The target is an RPA family protein from Methanococcus voltae, possibly a single domain of it. The site combines a hydrophobic helical stretch with neighbouring strands and loops that mix greasy and acidic side chains. A structure prediction model supplies every structure and binding outcome here, and nothing has been measured in an assay.

Target sequence: MALTRSVGIRLPISEIRNGTYIETSGQWESNYIESEKYGKITRVVLYGIISSKYTNLVKEFSAYTIDDLTEEVRVVGFKGMSKIMNEFEKDDIVLIIGKVKKDKENEIYISPEIIKNVSIDNMILNTIENF

The binder is a nanobody, which starts as: QVQLVESGGGLVQAGGSLRLSCTASGYILTIYLMAWYRQAPGKERELVAAIRLRGVKVYADSVKGRFTISRDNTKNTVSLQMDSLKPEDTAVYYCNAVIQLRGEPGLEQFWGQGTQVTVSS

Here is the predicted structure of the unmutated complex.
């Protein structure tokens, strides 16, 4: 079965911050971050430490801040993904696969699809390799 | 070149305390992370604690509440205060740092030679 989604790009969080978020027409392409080094970025693979966690059980909403030593980015999940996010704690080290988004305040965040525990060694290696 | 020099190891009775220190020297532009790892005989090296440039700390579950990592960026020094020591804390403790050297575009990981901590019952 062929994939219908963009391939996740493994990159440092700083490249998400340094890129330019591009909003596209509805029938053209998904919104993306334009990066000189990585091109169009719609889905990312990030490693990082959960430096903050917020959960609202009533609204089924969870948010992390993830830090990979280069920069921080918010990760925001709803409903089923919020329940998955609640299983992790501040200071856990995670791999996150998800899509880049922009909120109403023009802040970049990640809409997660997969979250897994990883070792700090895996995070450090990823950050060194992609710096 | 970078050197990481550990100090403060030794022999201590269970329930006692030790303070480890590690100083990084060399042509350093930025130290992004300083950490302590440990390795007991016959076991894999494991993270004990890490502290990032922005102050966030990570601890292994086995040491939470007993160990405190701290960092002095003006001296490029990381310390590990180890309280309520247990025999299972016996290991060689290694300083680790993720550093961008002056004049280099990338990051590198550096290790100290280790300092022995022995906790007798």
């Amino acid at each position: 079965m062929a994939l219908t989604r963009s391939v996740g790009i493994r990159l440092p969080i700083s490249e998400i911050r340094n890129g330019t978020y591009i909003e596209t027409s509805g029938q053209w392409e998904s919104n993306y971050i334009e990066s000189e080094k990585y091109g169009k970025i719609t889905r990312v693979v990030l490693y990082g430490i959960i430096s903050s966690k917020y959960t609202n059980l009533v609204k089924e909403f969870s948010a992390y801040t993830i830090d990979d030593l280069t920069e921080e980015v918010r990760v925001v999940g709803f409903k089923g993904m919020s329940k998955i996010m609640n299983e992790f704690e501040k200071d856990d080290i995670v791999l996150i696969i998800g899509k880049v988004k922009k909120d109403k305040e023009n802040e970049i965040y990640i809409s997660p699809e997969i979250i897994k525990n990883v070792s700090i060694d895996n995070m450090i290696l990823n950050t060194i390799e992609n710096f | 070149q970078v050197q990481l020099v550990e100090s403060g190891g030794g022999l201590v009775q269970a329930g006692g305390s030790l303070r480890l220190s590690c100083t990084a020297s060399g042509y350093i532009l930025t130290i992004y992370l300083m950490a302590w790892y440990r390795q007991a005989p016959g076991k894999e090296r494991e993270l004990v604690a890490a502290i990032r440039l922005r102050g966030v700390k990570v601890y292994a579950d086995s040491v939470k509440g007993r160990f405190t990592i701290s960092r002095d960026n003006t001296k490029n020094t990381v310390s590990l205060q180890m309280d309520s020591l247990k025999p299972e804390d016996t290991a060689v403790y290694y300083c680790n740092a993720v550093i961008q050297l002056r004049g280099e575009p990338g990051l590198e990981q550096f290790w100290g030679q280790g300092t022995q901590v022995t906790v007798s019952s």

Residues are numbered sequentially along each chain, not by an antibody scheme. At the outset, the nanobody's CDR1 loop touches the target's Leu69 and Phe131, CDR2 meets Ile49, Asp67 and Leu69, and CDR3 lies against Ile124, Ile128 and Phe131. In the framework, Leu47 rests on the target's Ile120 and Tyr37 hydrogen-bonds to its Asp121. Each round makes substitutions in the best design so far and is judged against it.

What happens with histidine in place of Arg52 in CDR2 and valine in place of Gly106 in CDR3? Predicted binding is stronger, and both substitutions are kept. Arg52 formed a salt bridge with the target's Asp67 and touched Ile49 and Leu69. Histidine gives up Ile49 and hydrogen-bonds to Asp67, while the nanobody's Arg54 takes over the salt bridge and bonds to the target's Leu69 backbone. Position 106 only grazes the target's Phe131 either way, so the CDR2 rearrangement is the likelier cause.

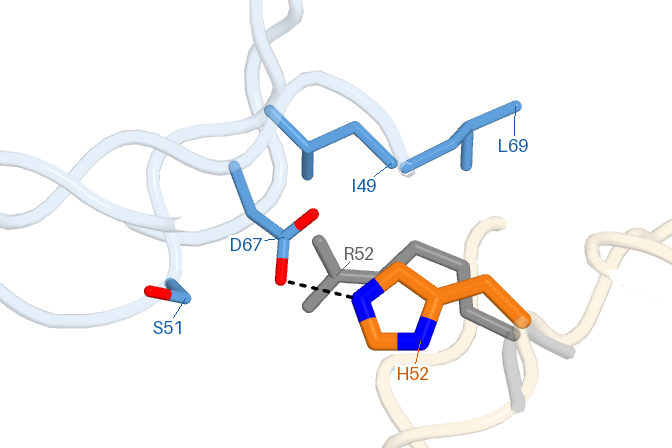
Histidine in place of Arg52 near Ile49, Asp67 and Leu69, with the old side chain gray, the new one orange and target residues blue. Only one of the repeated predictions is pictured each time, with dashes for its possible hydrogen bonds; the text counts only contacts that most of the models share.

How does the design fare with serine in place of Tyr32 in CDR1 and threonine in place of Val58 in CDR2? The pair is predicted to diminish binding sharply. Tyrosine covered the target's Leu69 and Phe131, whereas serine hardly reaches Leu69. Thr58 trades the target's Ile49 for a hydrogen bond to the Asp91 backbone, and Arg54 loses its backbone bond. Lost hydrophobic cover at position 32 is a plausible cause, though not an isolated one.

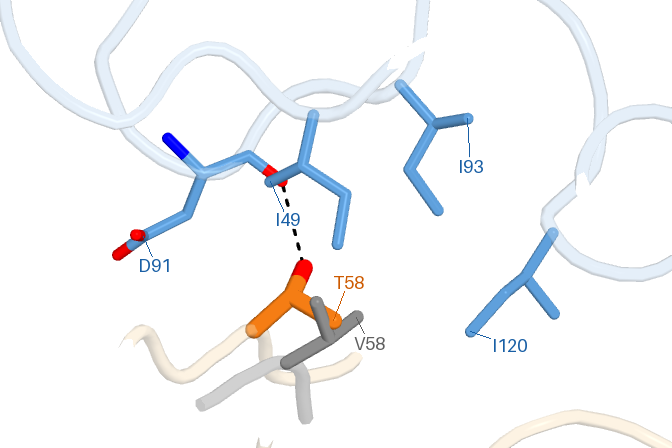
Threonine in place of Val58, with the target's Ile49, Asp91, Ile93 and Ile120.

What about phenylalanine in place of Leu33 in CDR1 and histidine in place of Leu107 in CDR3? The predicted effect is strongly negative, and the model cannot place the nanobody with confidence. Leu33 sat against the target's Leu69 and Ile124, and Leu107 against Phe131. A bulky ring may crowd the first spot, or a polar one may suit the second poorly.

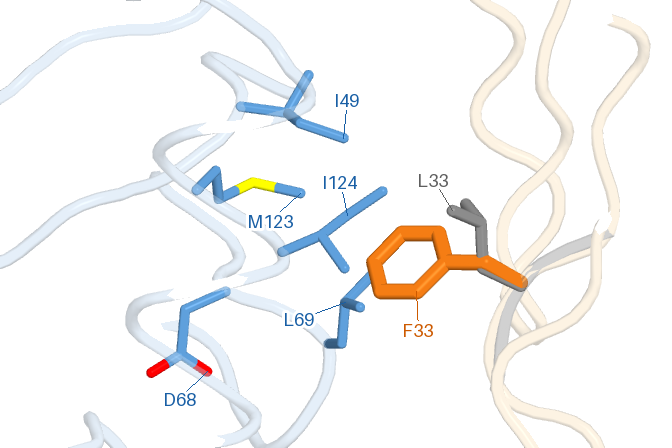
Phenylalanine in place of Leu33, laid onto the earlier pose near the target's Leu69, Met123 and Ile124.

What if the same positions take valine in place of Leu33 and phenylalanine in place of Leu107? Predicted binding is again far weaker, with no reliable pose. Both side chains remain hydrophobic, so greasiness alone seems insufficient. Valine may be too short to span the target's Leu69 and Ile124, but the ring at 107 could share the blame.

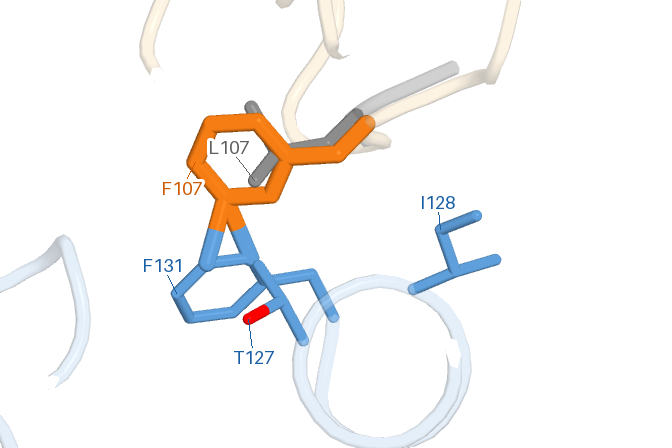
Phenylalanine in place of Leu107, with the target's Thr127, Ile128 and Phe131.

What does threonine in place of His52 do by itself? It is predicted to boost binding greatly and joins the best design so far. Histidine's hydrogen bond to the target's Asp67 disappears, while contact with Leu69 remains. The nanobody's Tyr32 now reaches the target's Thr70, and Arg54 lies along Glu71 and Glu72. The smaller side chain probably lets its neighbours settle against this acidic loop.

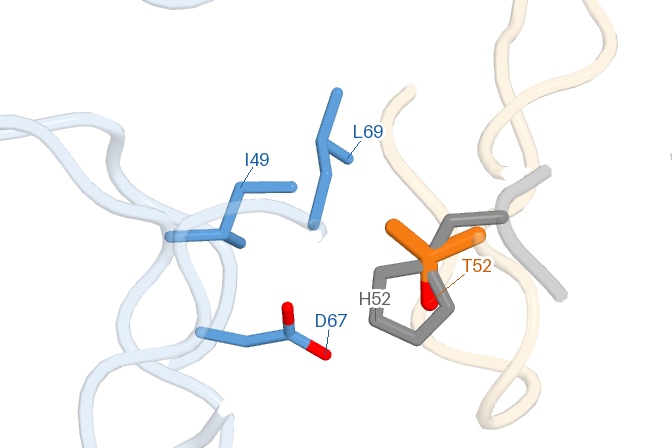
Threonine in place of His52, with the target's Ile49, Asp67 and Leu69.

What follows from isoleucine in place of Val56 in CDR2 and glycine in place of Val106? Predicted binding is essentially unchanged, and neither is kept. Isoleucine retains valine's contacts with the target's Ile49 and Ser51 and adds Asp67, to no evident benefit. Position 106 stays at the fringe, which suggests that its valine contributed little in the first round.

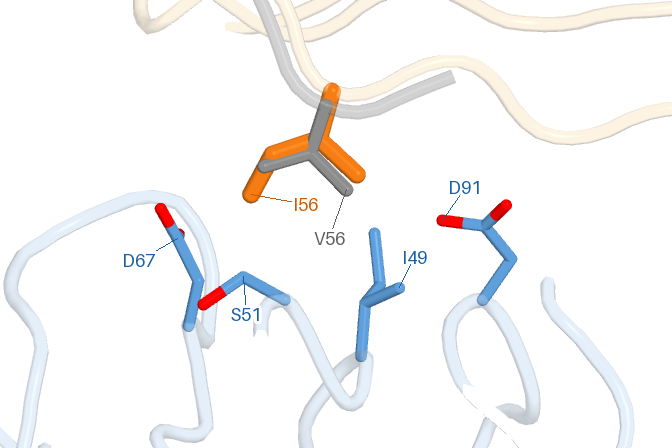
Isoleucine in place of Val56, with the target's Ile49, Ser51 and Asp67.

How do arginine in place of Leu33 and isoleucine in place of Ala50, in CDR2, affect the design? They are predicted to diminish binding severely, leaving no trustworthy pose. Arginine brings a charge to where leucine met the target's hydrophobic Leu69 and Ile124. Isoleucine adds bulk where alanine just brushed the target's Ile120. Either could disrupt the fit.

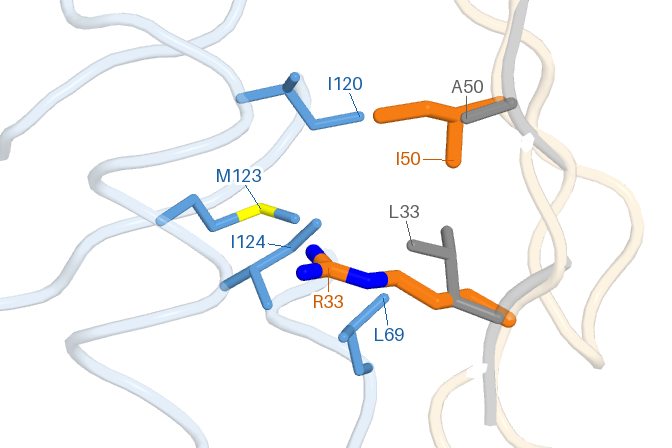
Arginine in place of Leu33 and isoleucine in place of Ala50, laid onto the earlier pose near the target's Leu69, Ile120 and Ile124.

What comes of tyrosine in place of Thr52, tryptophan in place of Leu107 and isoleucine in place of Gln109 in CDR3? The predicted effect is heavily negative, and the docking becomes uncertain. Thr52 lay against the target's Leu69, Leu107 against Ile128 and Phe131, and Gln109 against Ile124 and Ile128. Two large rings may overfill their spaces, but no single substitution can be blamed.

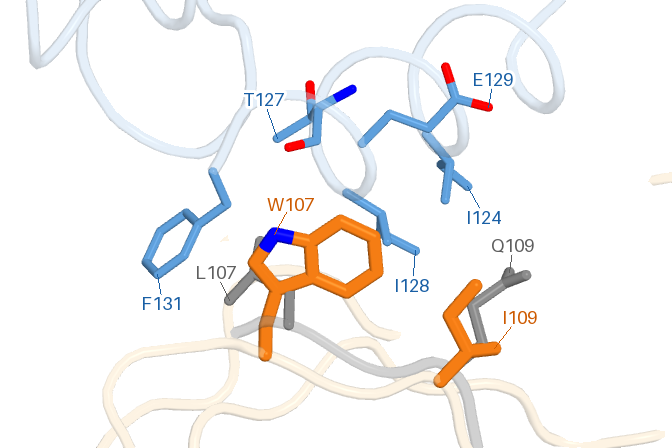
Tryptophan in place of Leu107 and isoleucine in place of Gln109, laid onto the earlier pose near the target's Ile124, Ile128 and Phe131.

And phenylalanine in place of Leu107 on its own? Predicted binding is weaker. The ring keeps the target's Phe131 and exchanges Ile128 for Thr70 and Thr127. Meanwhile the nanobody's Tyr32 loses Thr70 and Phe131, and its Gln100 also loses Phe131. The larger side chain appears to win contacts by displacing its neighbours.

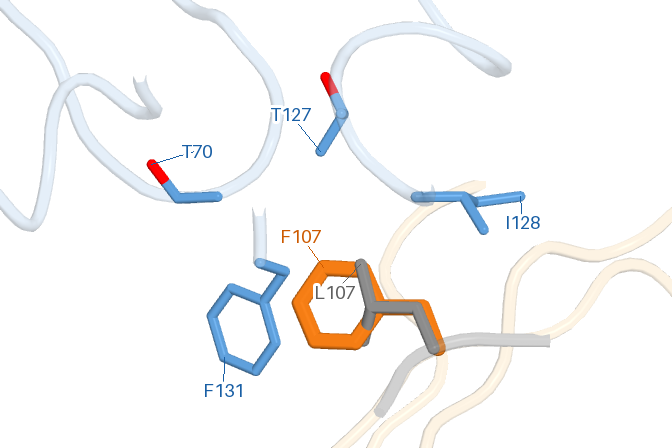
Phenylalanine in place of Leu107, with the target's Thr70, Thr127, Ile128 and Phe131.

What is the effect of histidine in place of Val58? The predicted effect is about neutral, so valine stays. Histidine leaves the target's Ile49, hydrogen-bonds to the Asp91 backbone and touches Ile93 and Ile120, while the nanobody's Thr52 gains contact with Asp67. Position 58 seems able to swap one set of partners for another at little cost.

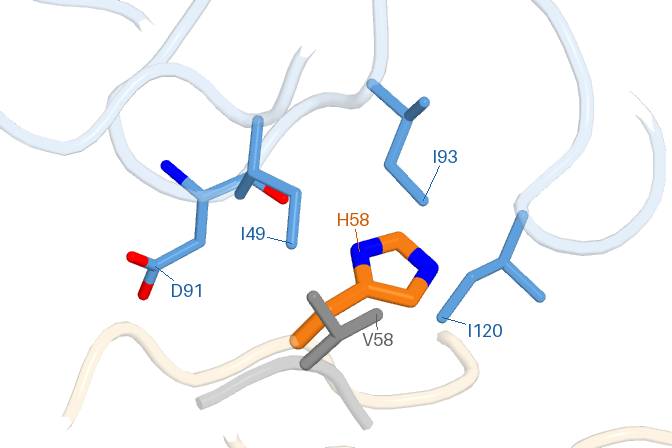
Histidine in place of Val58, with the target's Ile49, Asp91, Ile93 and Ile120.

How does CDR3 respond to glycine in place of Val106, isoleucine in place of Leu107 and glutamate in place of Gln109? Predicted binding holds roughly steady, and none is adopted. Isoleucine keeps the target's Ile128 and Phe131 and adds Thr127. Glutamate retains Ile124, but both it and the nanobody's Val98 lose Ile128, and position 106 remains marginal. An aliphatic side chain of leucine's size seems acceptable at 107.

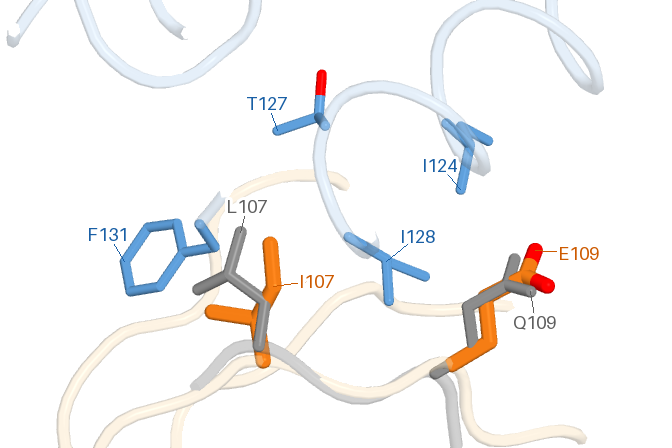
Isoleucine in place of Leu107 and glutamate in place of Gln109, with the target's Ile124, Thr127, Ile128 and Phe131.

What does isoleucine in place of Arg54, in CDR2, do? This substitution is predicted to diminish binding. Arginine paired with the target's Asp67, bonded to the backbone of Leu69 and Thr70, and stretched along Glu71 and Glu72. Isoleucine merely touches Asp67. Lacking charge, reach and side-chain hydrogen-bond donors, it is probably a poor match for so acidic a surface.

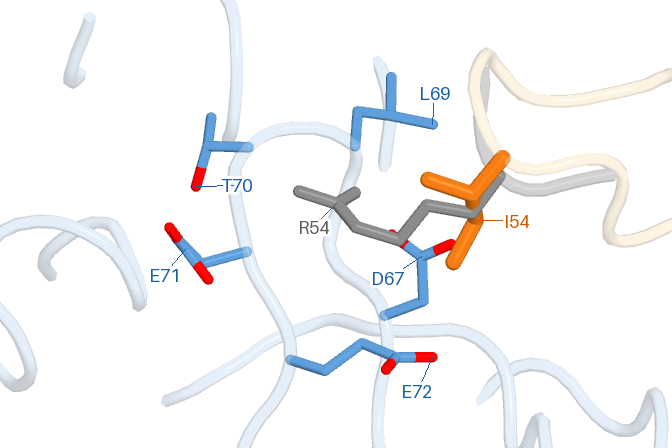
Isoleucine in place of Arg54, with the target's Asp67, Leu69, Thr70, Glu71 and Glu72.

What results from valine in place of Tyr32, alanine in place of Val56 and threonine in place of Val58? The predicted effect is positive, and all three are carried forward. Val32 keeps the target's Leu69 but gives up Thr70 and Phe131. Ala56 retains Ile49 and Ser51 and, along with Thr52, gains Asp67. Thr58 leaves Ile49 to bond with the Asp91 backbone and touch Ile93. CDR2 may be sitting closer, though the credit cannot be divided. Thr58 also appeared in the second round, which casts more suspicion on serine for that loss.

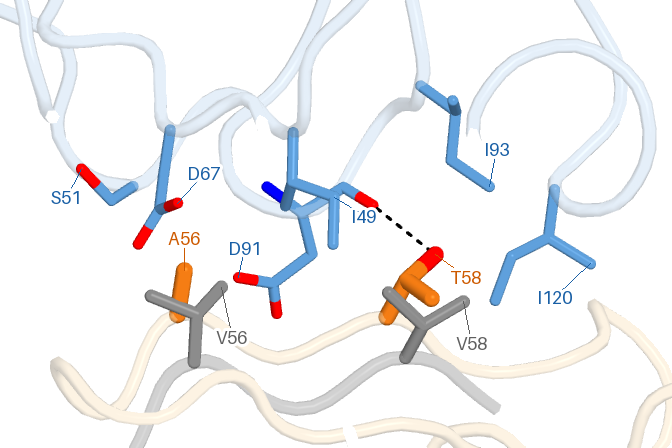
Alanine in place of Val56 and threonine in place of Val58, with the target's Ile49, Ser51, Asp67, Asp91 and Ile93.

What about tyrosine in place of Val32, together with glutamate in place of Pro105 in CDR3? Predicted binding is much the same, so neither is retained. Tyrosine regains the target's Thr70 and Phe131, and Arg54 moves its salt bridge from the target's Asp67 to Glu71. Position 105 only skims Phe131 in both forms. Tyrosine's extra contacts seem dispensable, which hints that the previous gain came from CDR2.

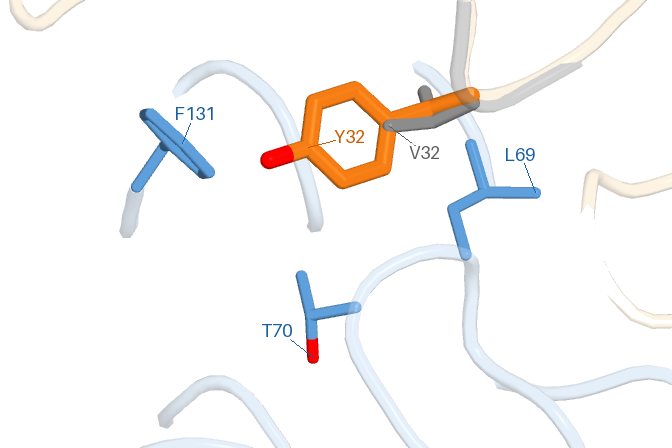
Tyrosine in place of Val32, with the target's Leu69, Thr70 and Phe131.

How do isoleucine in place of Leu33 and tyrosine in place of Arg54 perform? Together they make predicted binding weaker. Ile33 preserves contact with the target's Leu69 and Ile124. Tyr54 touches Asp67, Thr70 and Glu71 and bonds to the Thr70 backbone, but cannot form a salt bridge. The missing charge is the likelier cause, as it was with isoleucine at 54.

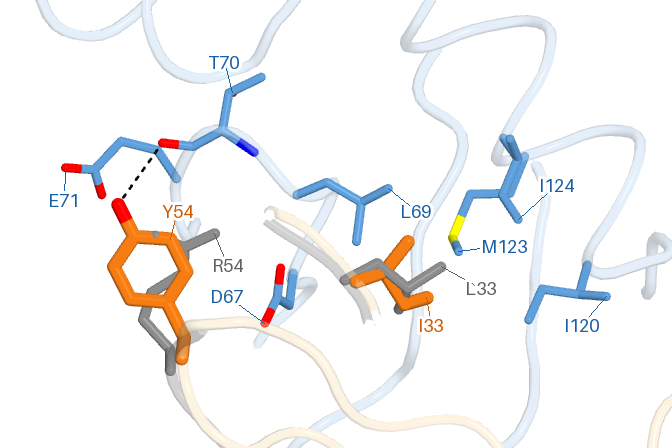
Tyrosine in place of Arg54 and isoleucine in place of Leu33, with the target's Asp67, Leu69, Thr70, Glu71 and Ile124.

What happens to CDR2 with proline in place of Ala50, lysine in place of Arg54 and threonine in place of Lys57? The predicted effect is negative and large. Proline presses on the target's Ile120, which alanine scarcely reached. Lysine pairs with Glu71 but loses arginine's links to Asp67 and the Leu69 backbone, while position 57 stays peripheral. Proline may distort its strand, and lysine may be an incomplete substitute for arginine, but the two effects cannot be separated.

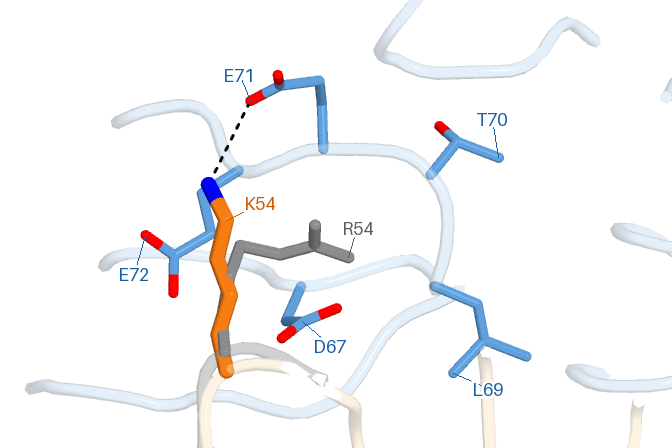
Lysine in place of Arg54, with the target's Asp67, Leu69, Glu71 and Glu72.

What do leucine in place of Ala50 and tyrosine in place of Pro105 bring? Predicted binding is much weaker. Leucine makes fuller contact with the target's Ile120, but the nanobody's Tyr37 loses its hydrogen bond to Asp121 and Thr58 loses Ile93. Tyr105, like proline, hardly meets the target. Bulk at 50 probably wedges the surfaces apart, which would fit the isoleucine and proline results, although each came with other substitutions.

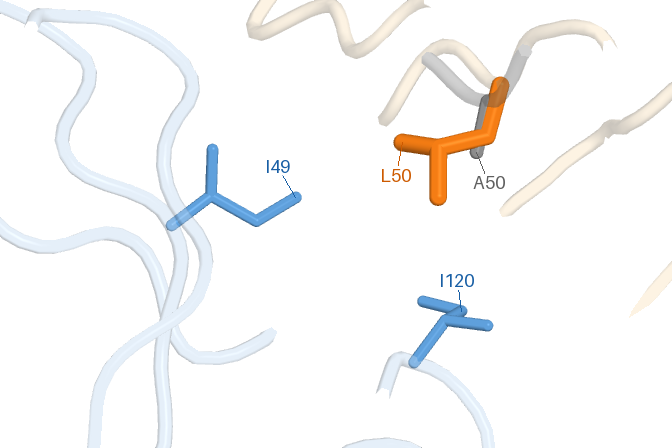
Leucine in place of Ala50, with the target's Ile49 and Ile120.

What is the result of valine in place of Thr52 and threonine in place of Leu107? These substitutions are predicted to diminish binding greatly. In the best design so far, Thr52 hydrogen-bonds to the target's Asp67. Valine has a similar shape but no hydroxyl, and keeps only Leu69. Thr107 largely lets go of the target's Phe131, as does the nanobody's Gln100, and Ala56 loses Asp67. Both regions loosen, so either substitution could be responsible.

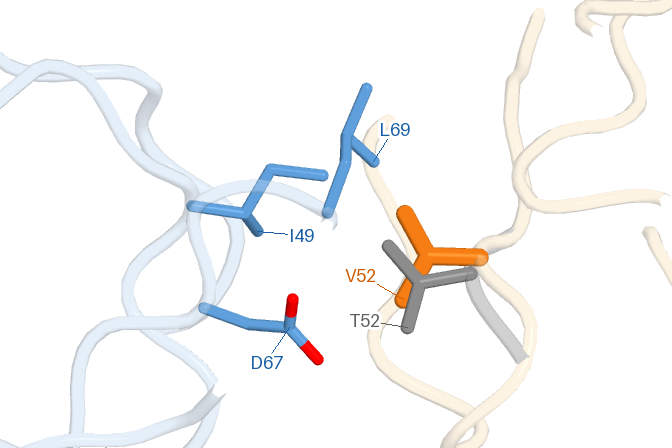
Valine in place of Thr52, with the target's Ile49, Asp67 and Leu69.

The best design overall is the one from round thirteen, carrying Val32, Thr52, Ala56, Thr58 and Val106. Its interface is modelled with confidence, and its predicted binding is far stronger than that of the starting nanobody.

Final sequence: QVQLVESGGGLVQAGGSLRLSCTASGYILTIVLMAWYRQAPGKERELVAAITLRGAKTYADSVKGRFTISRDNTKNTVSLQMDSLKPEDTAVYYCNAVIQLRGEPVLEQFWGQGTQVTVSS

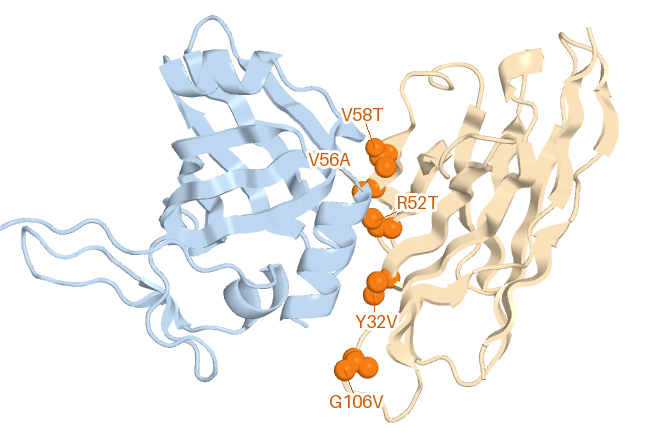
The final complex, with the target pale blue, the nanobody pale orange and side chains that differ from the start as orange spheres.

On the target's acidic side, the predictions favor arginine at nanobody position 54, able to reach both carboxylates and backbone, and a small polar threonine at 52 beside Asp67 and Leu69. Alanine at 56 and threonine at 58 go well together, with Thr58 bonding to the target's Asp91 backbone, though both positions tolerate alternatives.

On the hydrophobic side, they favor leucine at 33 against the target's Leu69 and Ile124, leucine or isoleucine at 107 against Phe131, and valine or tyrosine at 32 to cover Leu69. The nanobody's Tyr37, Leu47, Val98 and Gln100 also carry the interface, but no alternatives to them are tested. Positions 105 and 106 appear to matter little.

The predictions argue against losing the charge at 54 or placing an aromatic ring at 107. Less certainly, because those substitutions came with others, they disfavor anything bigger than alanine at 50, serine at 32, a polar side chain at 107, and a change of size or charge at 33.